The target is a lipocalin-like domain-containing protein from Rhodobacterales.

Target sequence: MAIRSGGTDQPTAGSLTGSWTGRYDYANPADGEPVAFDAVLTQTGPTLRGETVETNTFCDSAGDTLMAVLSGTRRGGSVRFLKTYTDFDTNSRPTYEGEVNATATRITGRWYFPDAPHVHGTFLMARTRSAAVRRPAEAAAVIDA

Starting minibinder sequence: MEIRADIKNKEDFEALLDEIKSVAEELKKKGEAAIIRVVITFRGKEKKIILLFSPSQELKVYKNGHKILRRLRKEVEKLQ

All structures and binding outcomes here are predictions from modeled interfaces, not measurements.

## Design 1: M1R+A33I

In the starting binder, which served as the first template, M1 grazed target E51 and loop residue A33 rested against target V40. What M1R+A33I did, basically, was reduce predicted binding. The variant could not be placed reliably on the target, and the template stayed. Isoleucine may have crowded V40, but neither change was tested alone.

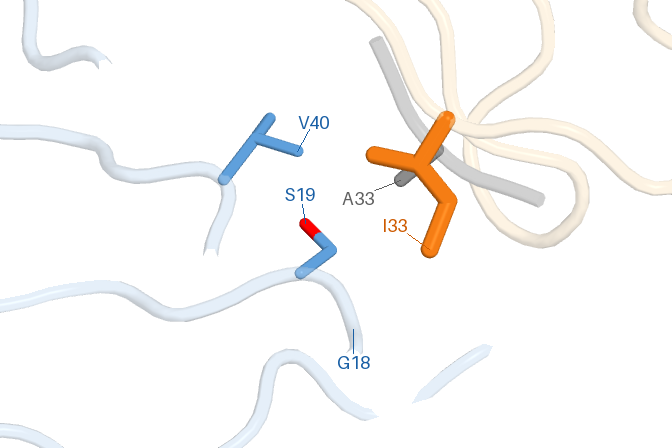
A33I near target G18, S19 and V40, with the old side chain gray, the new one orange and target residues blue. These views use one predicted model apiece and draw its polar contacts as dashes; some don't hold up in repeat predictions, and the text doesn't count them.

## Design 2: K21Y+L59V

Binder K21, in the first helix, lay against target I143 and formed a salt bridge with D144, while binder L59 brushed target A139 and I143. The modeled interface after K21Y+L59V was plausibly as stable as before. Y21 met target A140 and I143, V59 met I143, and binder H66 gained contacts with I143 and D144. These may have offset the lost salt bridge. Neither change was kept.

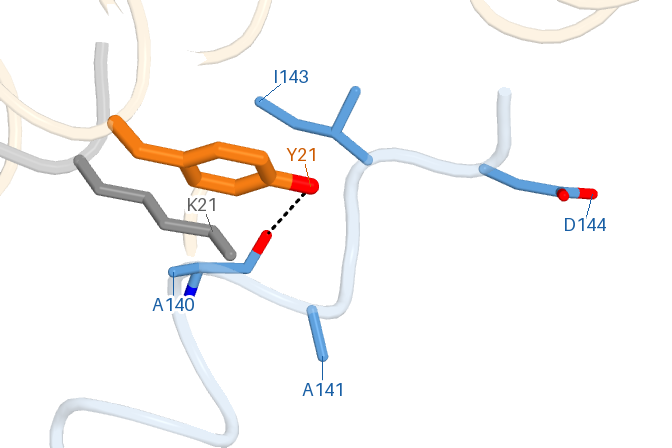
K21Y beside target A140, A141, I143 and D144.

## Design 3: H66G

H66, in the binder's second helix, only skimmed target E138 and V142. Predicted engagement of the target by the H66G variant persisted essentially unchanged. Its bound position was uncertain, but the result suggested that the histidine contributed little. The template was retained.

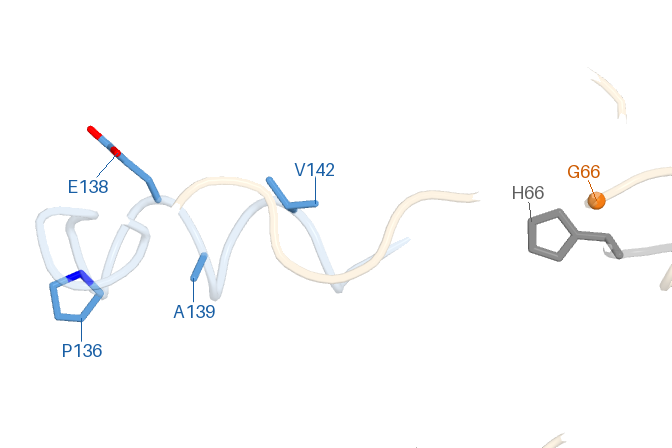
H66G with target P136, E138, A139 and V142.

## Design 4: I50L

I50, on the binder's third strand, sat against the hydrophobic target residues V53 and M67. After I50L, the binder was predicted to bind much as before. No dependable model of the contacts emerged, although leucine preserves the size and greasy character of isoleucine. The template kept I50.

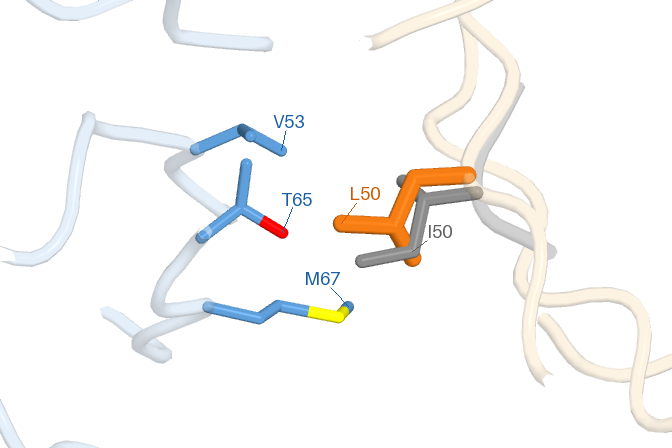
I50L near target V53, T65 and M67.

## Design 5: E58N

E58, on the binder's fourth strand, had no consistent partner on the target. My guess from the prediction was that E58N left binding unchanged. N58 also found no partner, suggesting that the negative charge was dispensable. Binder I50 picked up contact with target T65, but the change was not adopted.

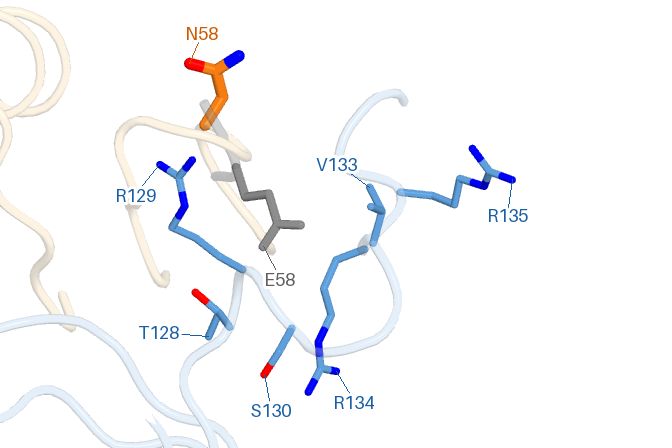
E58N with target T128 to S130 and V133 to R135.

## Design 6: E58Y+H66R

This pair replaced the binder's unengaged E58 with an aromatic residue and its H66, which skimmed target E138 and V142, with a positively charged one. The prediction for E58Y+H66R on the target: a probable wash. The modeled placement was too uncertain to show what either side chain did, and the template stood.

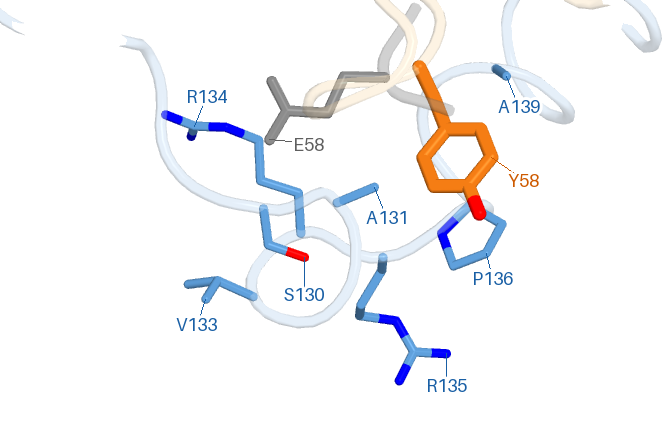
E58Y near target S130, A131, R134 and R135.

## Design 7: R73L

R73, in the binder's second helix, leaned on A145, the last residue of the target chain. In essence, R73L left predicted binding as it was. The leucine's contacts could not be established, but arginine seemed unnecessary at this edge of the interface. The change was set aside.

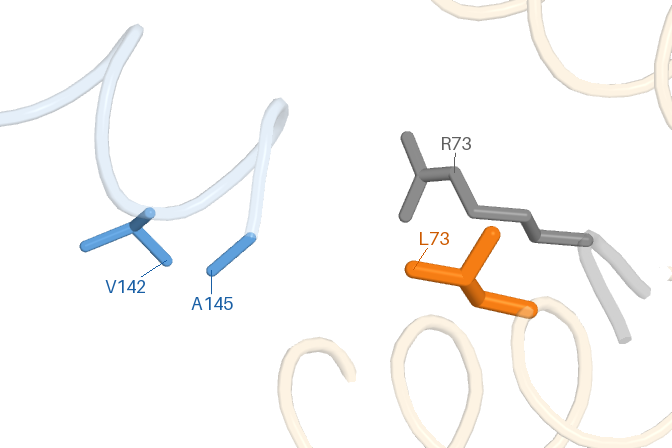
R73L beside target V142 and A145.

## Design 8: E58D

E58D kept the negative charge while shortening a binder side chain that made no lasting target contact. The computed interface was plausibly as stable as before. D58 was likewise unengaged, which probably explained why the lost length mattered little. The template remained the starting binder.

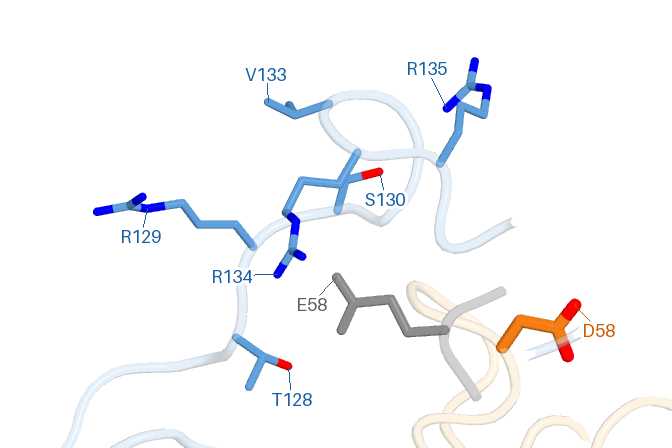
E58D with target T128 to S130 and V133 to R135.

## Design 9: K63R

K63, in the binder's second helix, rested on target T65. Modeled engagement by the K63R variant held about level. R63 did not maintain that contact and binder K21 lost touch with target I143, while binder N64 gained a hydrogen bond to target D64. Gains and losses may have balanced, and K63 stayed.

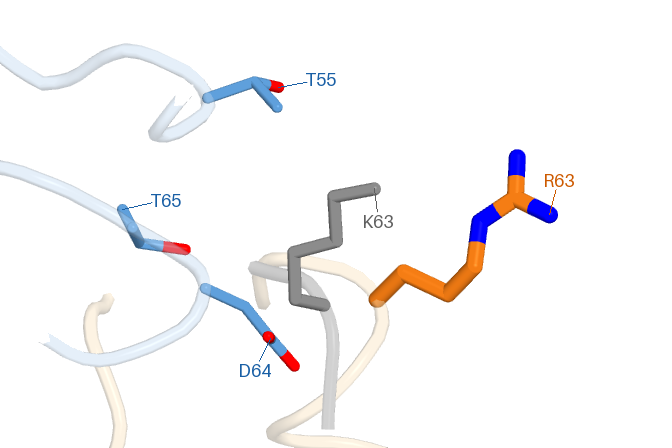
K63R near target T55, D64 and T65.

## Design 10: E58Q

E58Q removed the charge from binder E58, which had no regular target contact, while nearly preserving its shape. Afterward, the binder was expected to bind as before. Q58 made no steady contact either, again suggesting that charge mattered little here. The change was not carried forward.

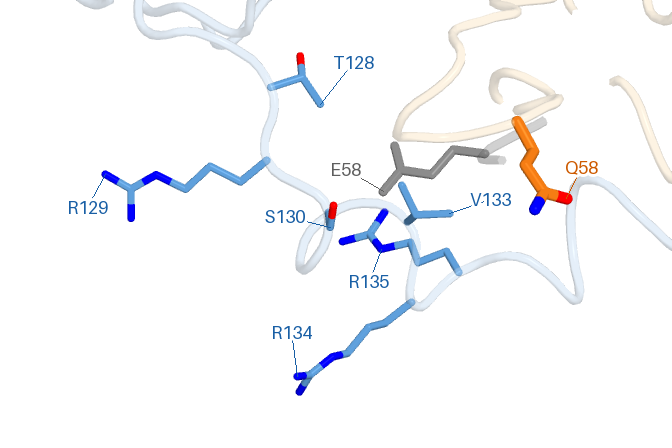
E58Q with target T128 to S130 and V133 to R135.

## Design 11: S56E

S56, in a binder loop, touched target S130. My reading of the prediction was that S56E strengthened binding greatly. E56 lay along target T128 and R129, and its backbone hydrogen-bonded to that of target A131. Binder Q57 also gained a hydrogen bond to the backbone of R129. The longer side chain may have helped seat the two loops together, aligning their polar groups. This design became the template.

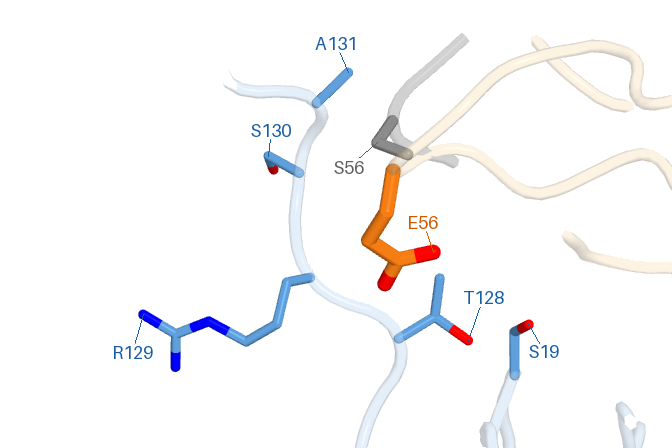
S56E with target S19 and T128 to A131.

## Design 12: K28D

K28D reversed a charge in the binder's first helix, where the lysine had no persistent target contact. The computed verdict on K28D: probably no difference. D28 also stayed clear of the target, which fit that result, although binder K63 gained contact with target D64. The template still carried only S56E.

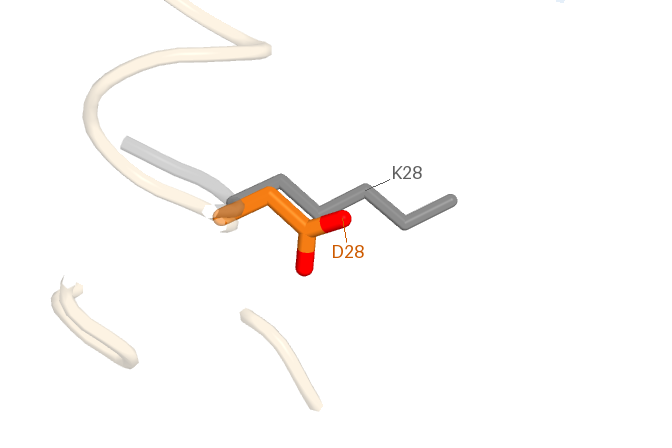
K28D, with no target residue close enough to draw.

## Design 13: L52Y

L52, on the binder's third strand, sat against target D38. What L52Y did, basically, was cut predicted binding sharply. No trustworthy bound arrangement was obtained, so the cause was unclear. The larger ring may have crowded D38, which in the starting complex also bonded with binder K60 and Y62. The template kept leucine.

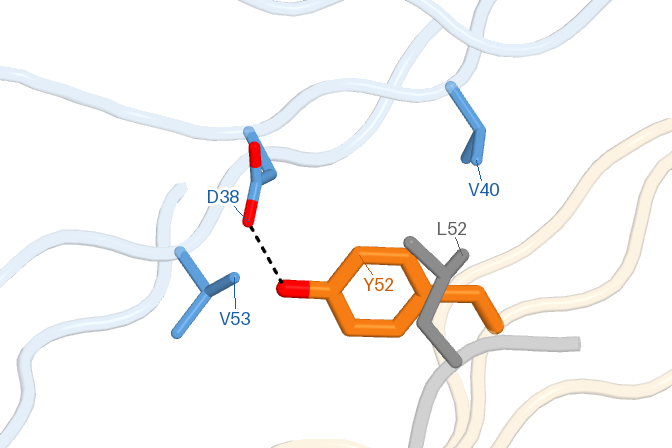
L52Y near target D38, V40 and V53.

## Design 14: K28D+I50P

Binder K28 had no stable target partner, whereas binder I50 touched target V53 and M67. The modeled interface after K28D+I50P was plausibly more stable. P50 kept both contacts, D28 remained unengaged, and binder R37 regained a hydrogen bond to target T86 seen in the starting complex.

Because K28D alone had been neutral on this template, proline was the likelier contributor, though the two might have cooperated. Its ring restricts the backbone while still offering a nonpolar surface, a combination that leucine lacked. Both changes entered the template.

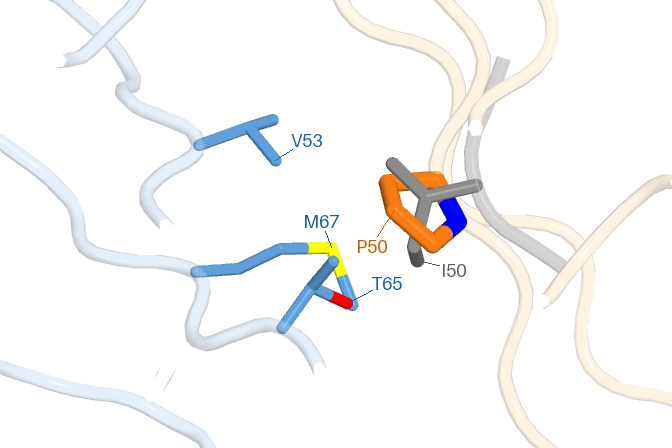
I50P beside target V53, T65 and M67.

## Design 15: Y62F

Binder loop residue Y62 hydrogen-bonded to target D38 and rested against V53. Predicted engagement by the Y62F variant waned. F62 touched both residues but, lacking the hydroxyl, could not make the hydrogen bond, the likely reason for the decline. Binder E58 gained contact with target R134, and binder R73 a salt bridge with target D144, apparently without compensating. Y62 was retained.

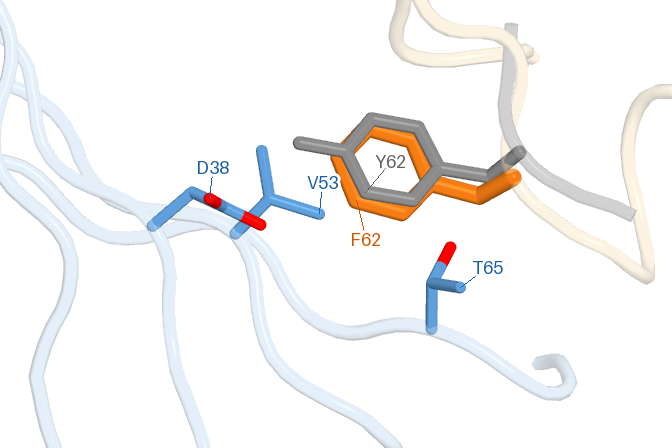
Y62F near target D38, V53 and T65.

## Design 16: E58G

In the current template, binder E58 lay against target R135. After E58G, the binder likely bound tighter, according to the prediction. G58 only brushed target R134 and R135, so added contact did not explain the gain. Glycine may have eased the backbone or made room for the target loop, as the other replacements could not, though those were tested on a different template. E58G was carried forward.

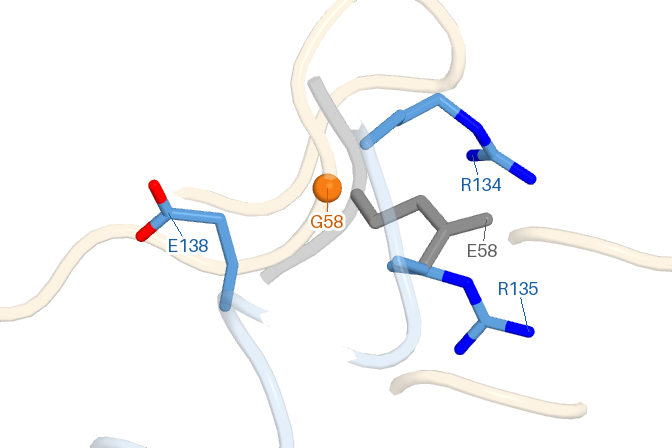
E58G with target R134, R135 and E138.

## Design 17: E56H

Binder E56 stretched along target T128, R129 and S130 and shared a backbone hydrogen bond with A131. My reading of the model was that E56H weakened binding severely. H56 kept the backbone bond and hydrogen-bonded to S130 but lost T128 and R129, while binder L69 gained contact with target I143. Serine had also missed T128 and R129, so glutamate's reach, and perhaps its charge near the arginine, seemed important. E56 stayed.

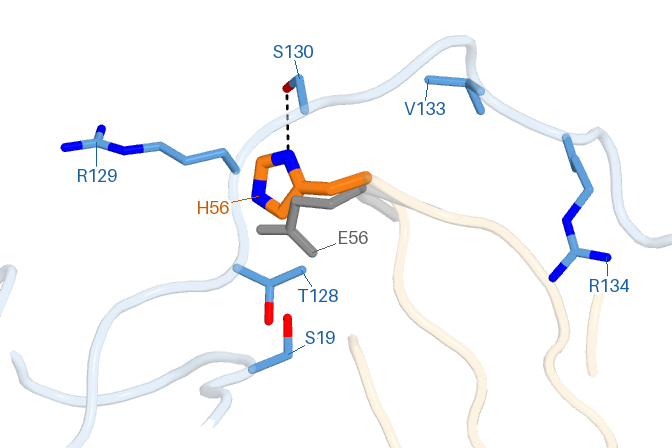
E56H near target S19, T128, R129 and S130.

## Design 18: A33L

Binder A33 nestled against target S19 and V40. The prediction for A33L on the target: probable impairment, and a large one. L33 touched target G18 and V40, and the binder shifted. Despite some new contacts, binder I35 lost target V40, binder P50 lost target M67, and binder E56 lost target T128. Leucine was probably too bulky here, consistent with the decline in the design containing A33I. The template kept alanine.

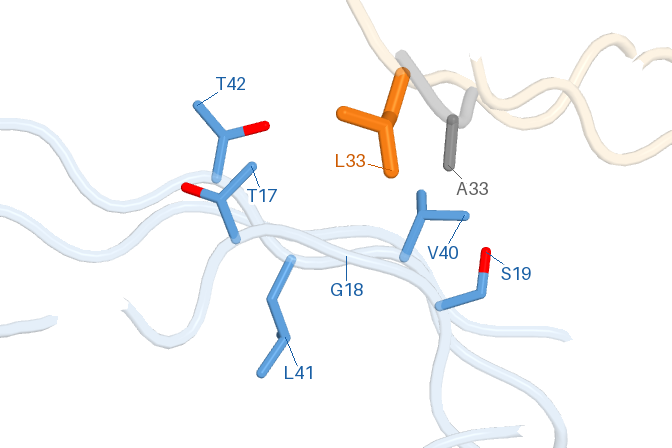
A33L with target T17 to S19 and V40 to T42.

## Design 19: R73P

Binder R73 now made only glancing contact with target I143, D144 and A145. Basically, R73P left predicted binding where it was. P73 had no steady partner, and binder L17 lost target I143. Binder V61 and H66 reached I143 instead, and binder L59 met target A137, perhaps evening things out. The change was not kept.

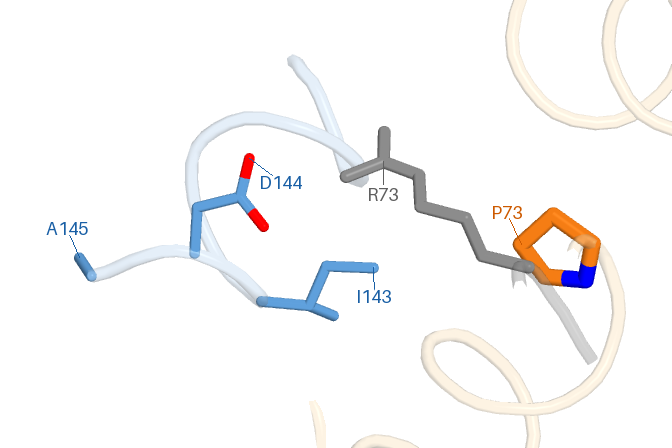
R73P beside target I143, D144 and A145.

## The final design and what the target wants

The best design was design 16, carrying K28D+I50P+S56E+E58G. It was predicted to bind far better than the starting binder, with a confidently modeled interface.

Final sequence: MEIRADIKNKEDFEALLDEIKSVAEELDKKGEAAIIRVVITFRGKEKKIPLLFSPEQGLKVYKNGHKILRRLRKEVEKLQ

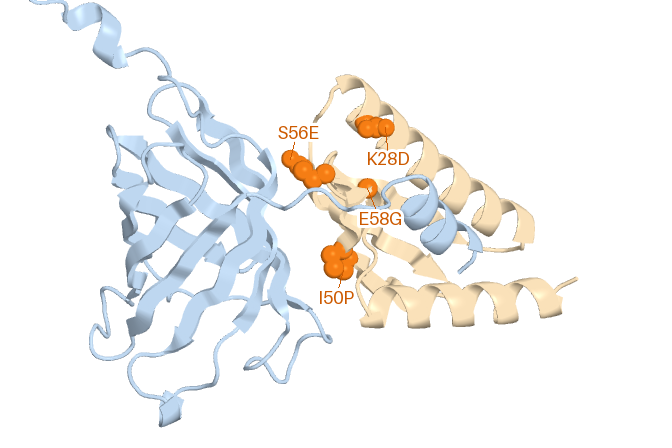
The whole final complex, with the target pale blue, the binder pale orange and side chains that differ from the start as orange spheres.

Against the target's strands, the predictions favor compact nonpolar binder residues: alanine at 33 against S19 and V40, isoleucine at 35 across V40 and E51 to V53, proline at 50 over V53, T65 and M67, and leucine at 52 beside D38. Target D38 also takes polar partners, a salt bridge from binder K60 and a hydrogen bond from binder Y62.

Along the target loop from T128 to R135, they favor glutamate at binder position 56, supported by Q57, and glycine at 58. Binder D28 formed a salt bridge with target R134 in the final model, although K28D alone had shown no benefit. Binder L17, K21 and V61 met the target's terminal helix, a region where the changes tried made little difference.

The predictions argue against extra bulk at binder positions 33 and 52, serine or histidine at 56, and removing the hydroxyl of Y62.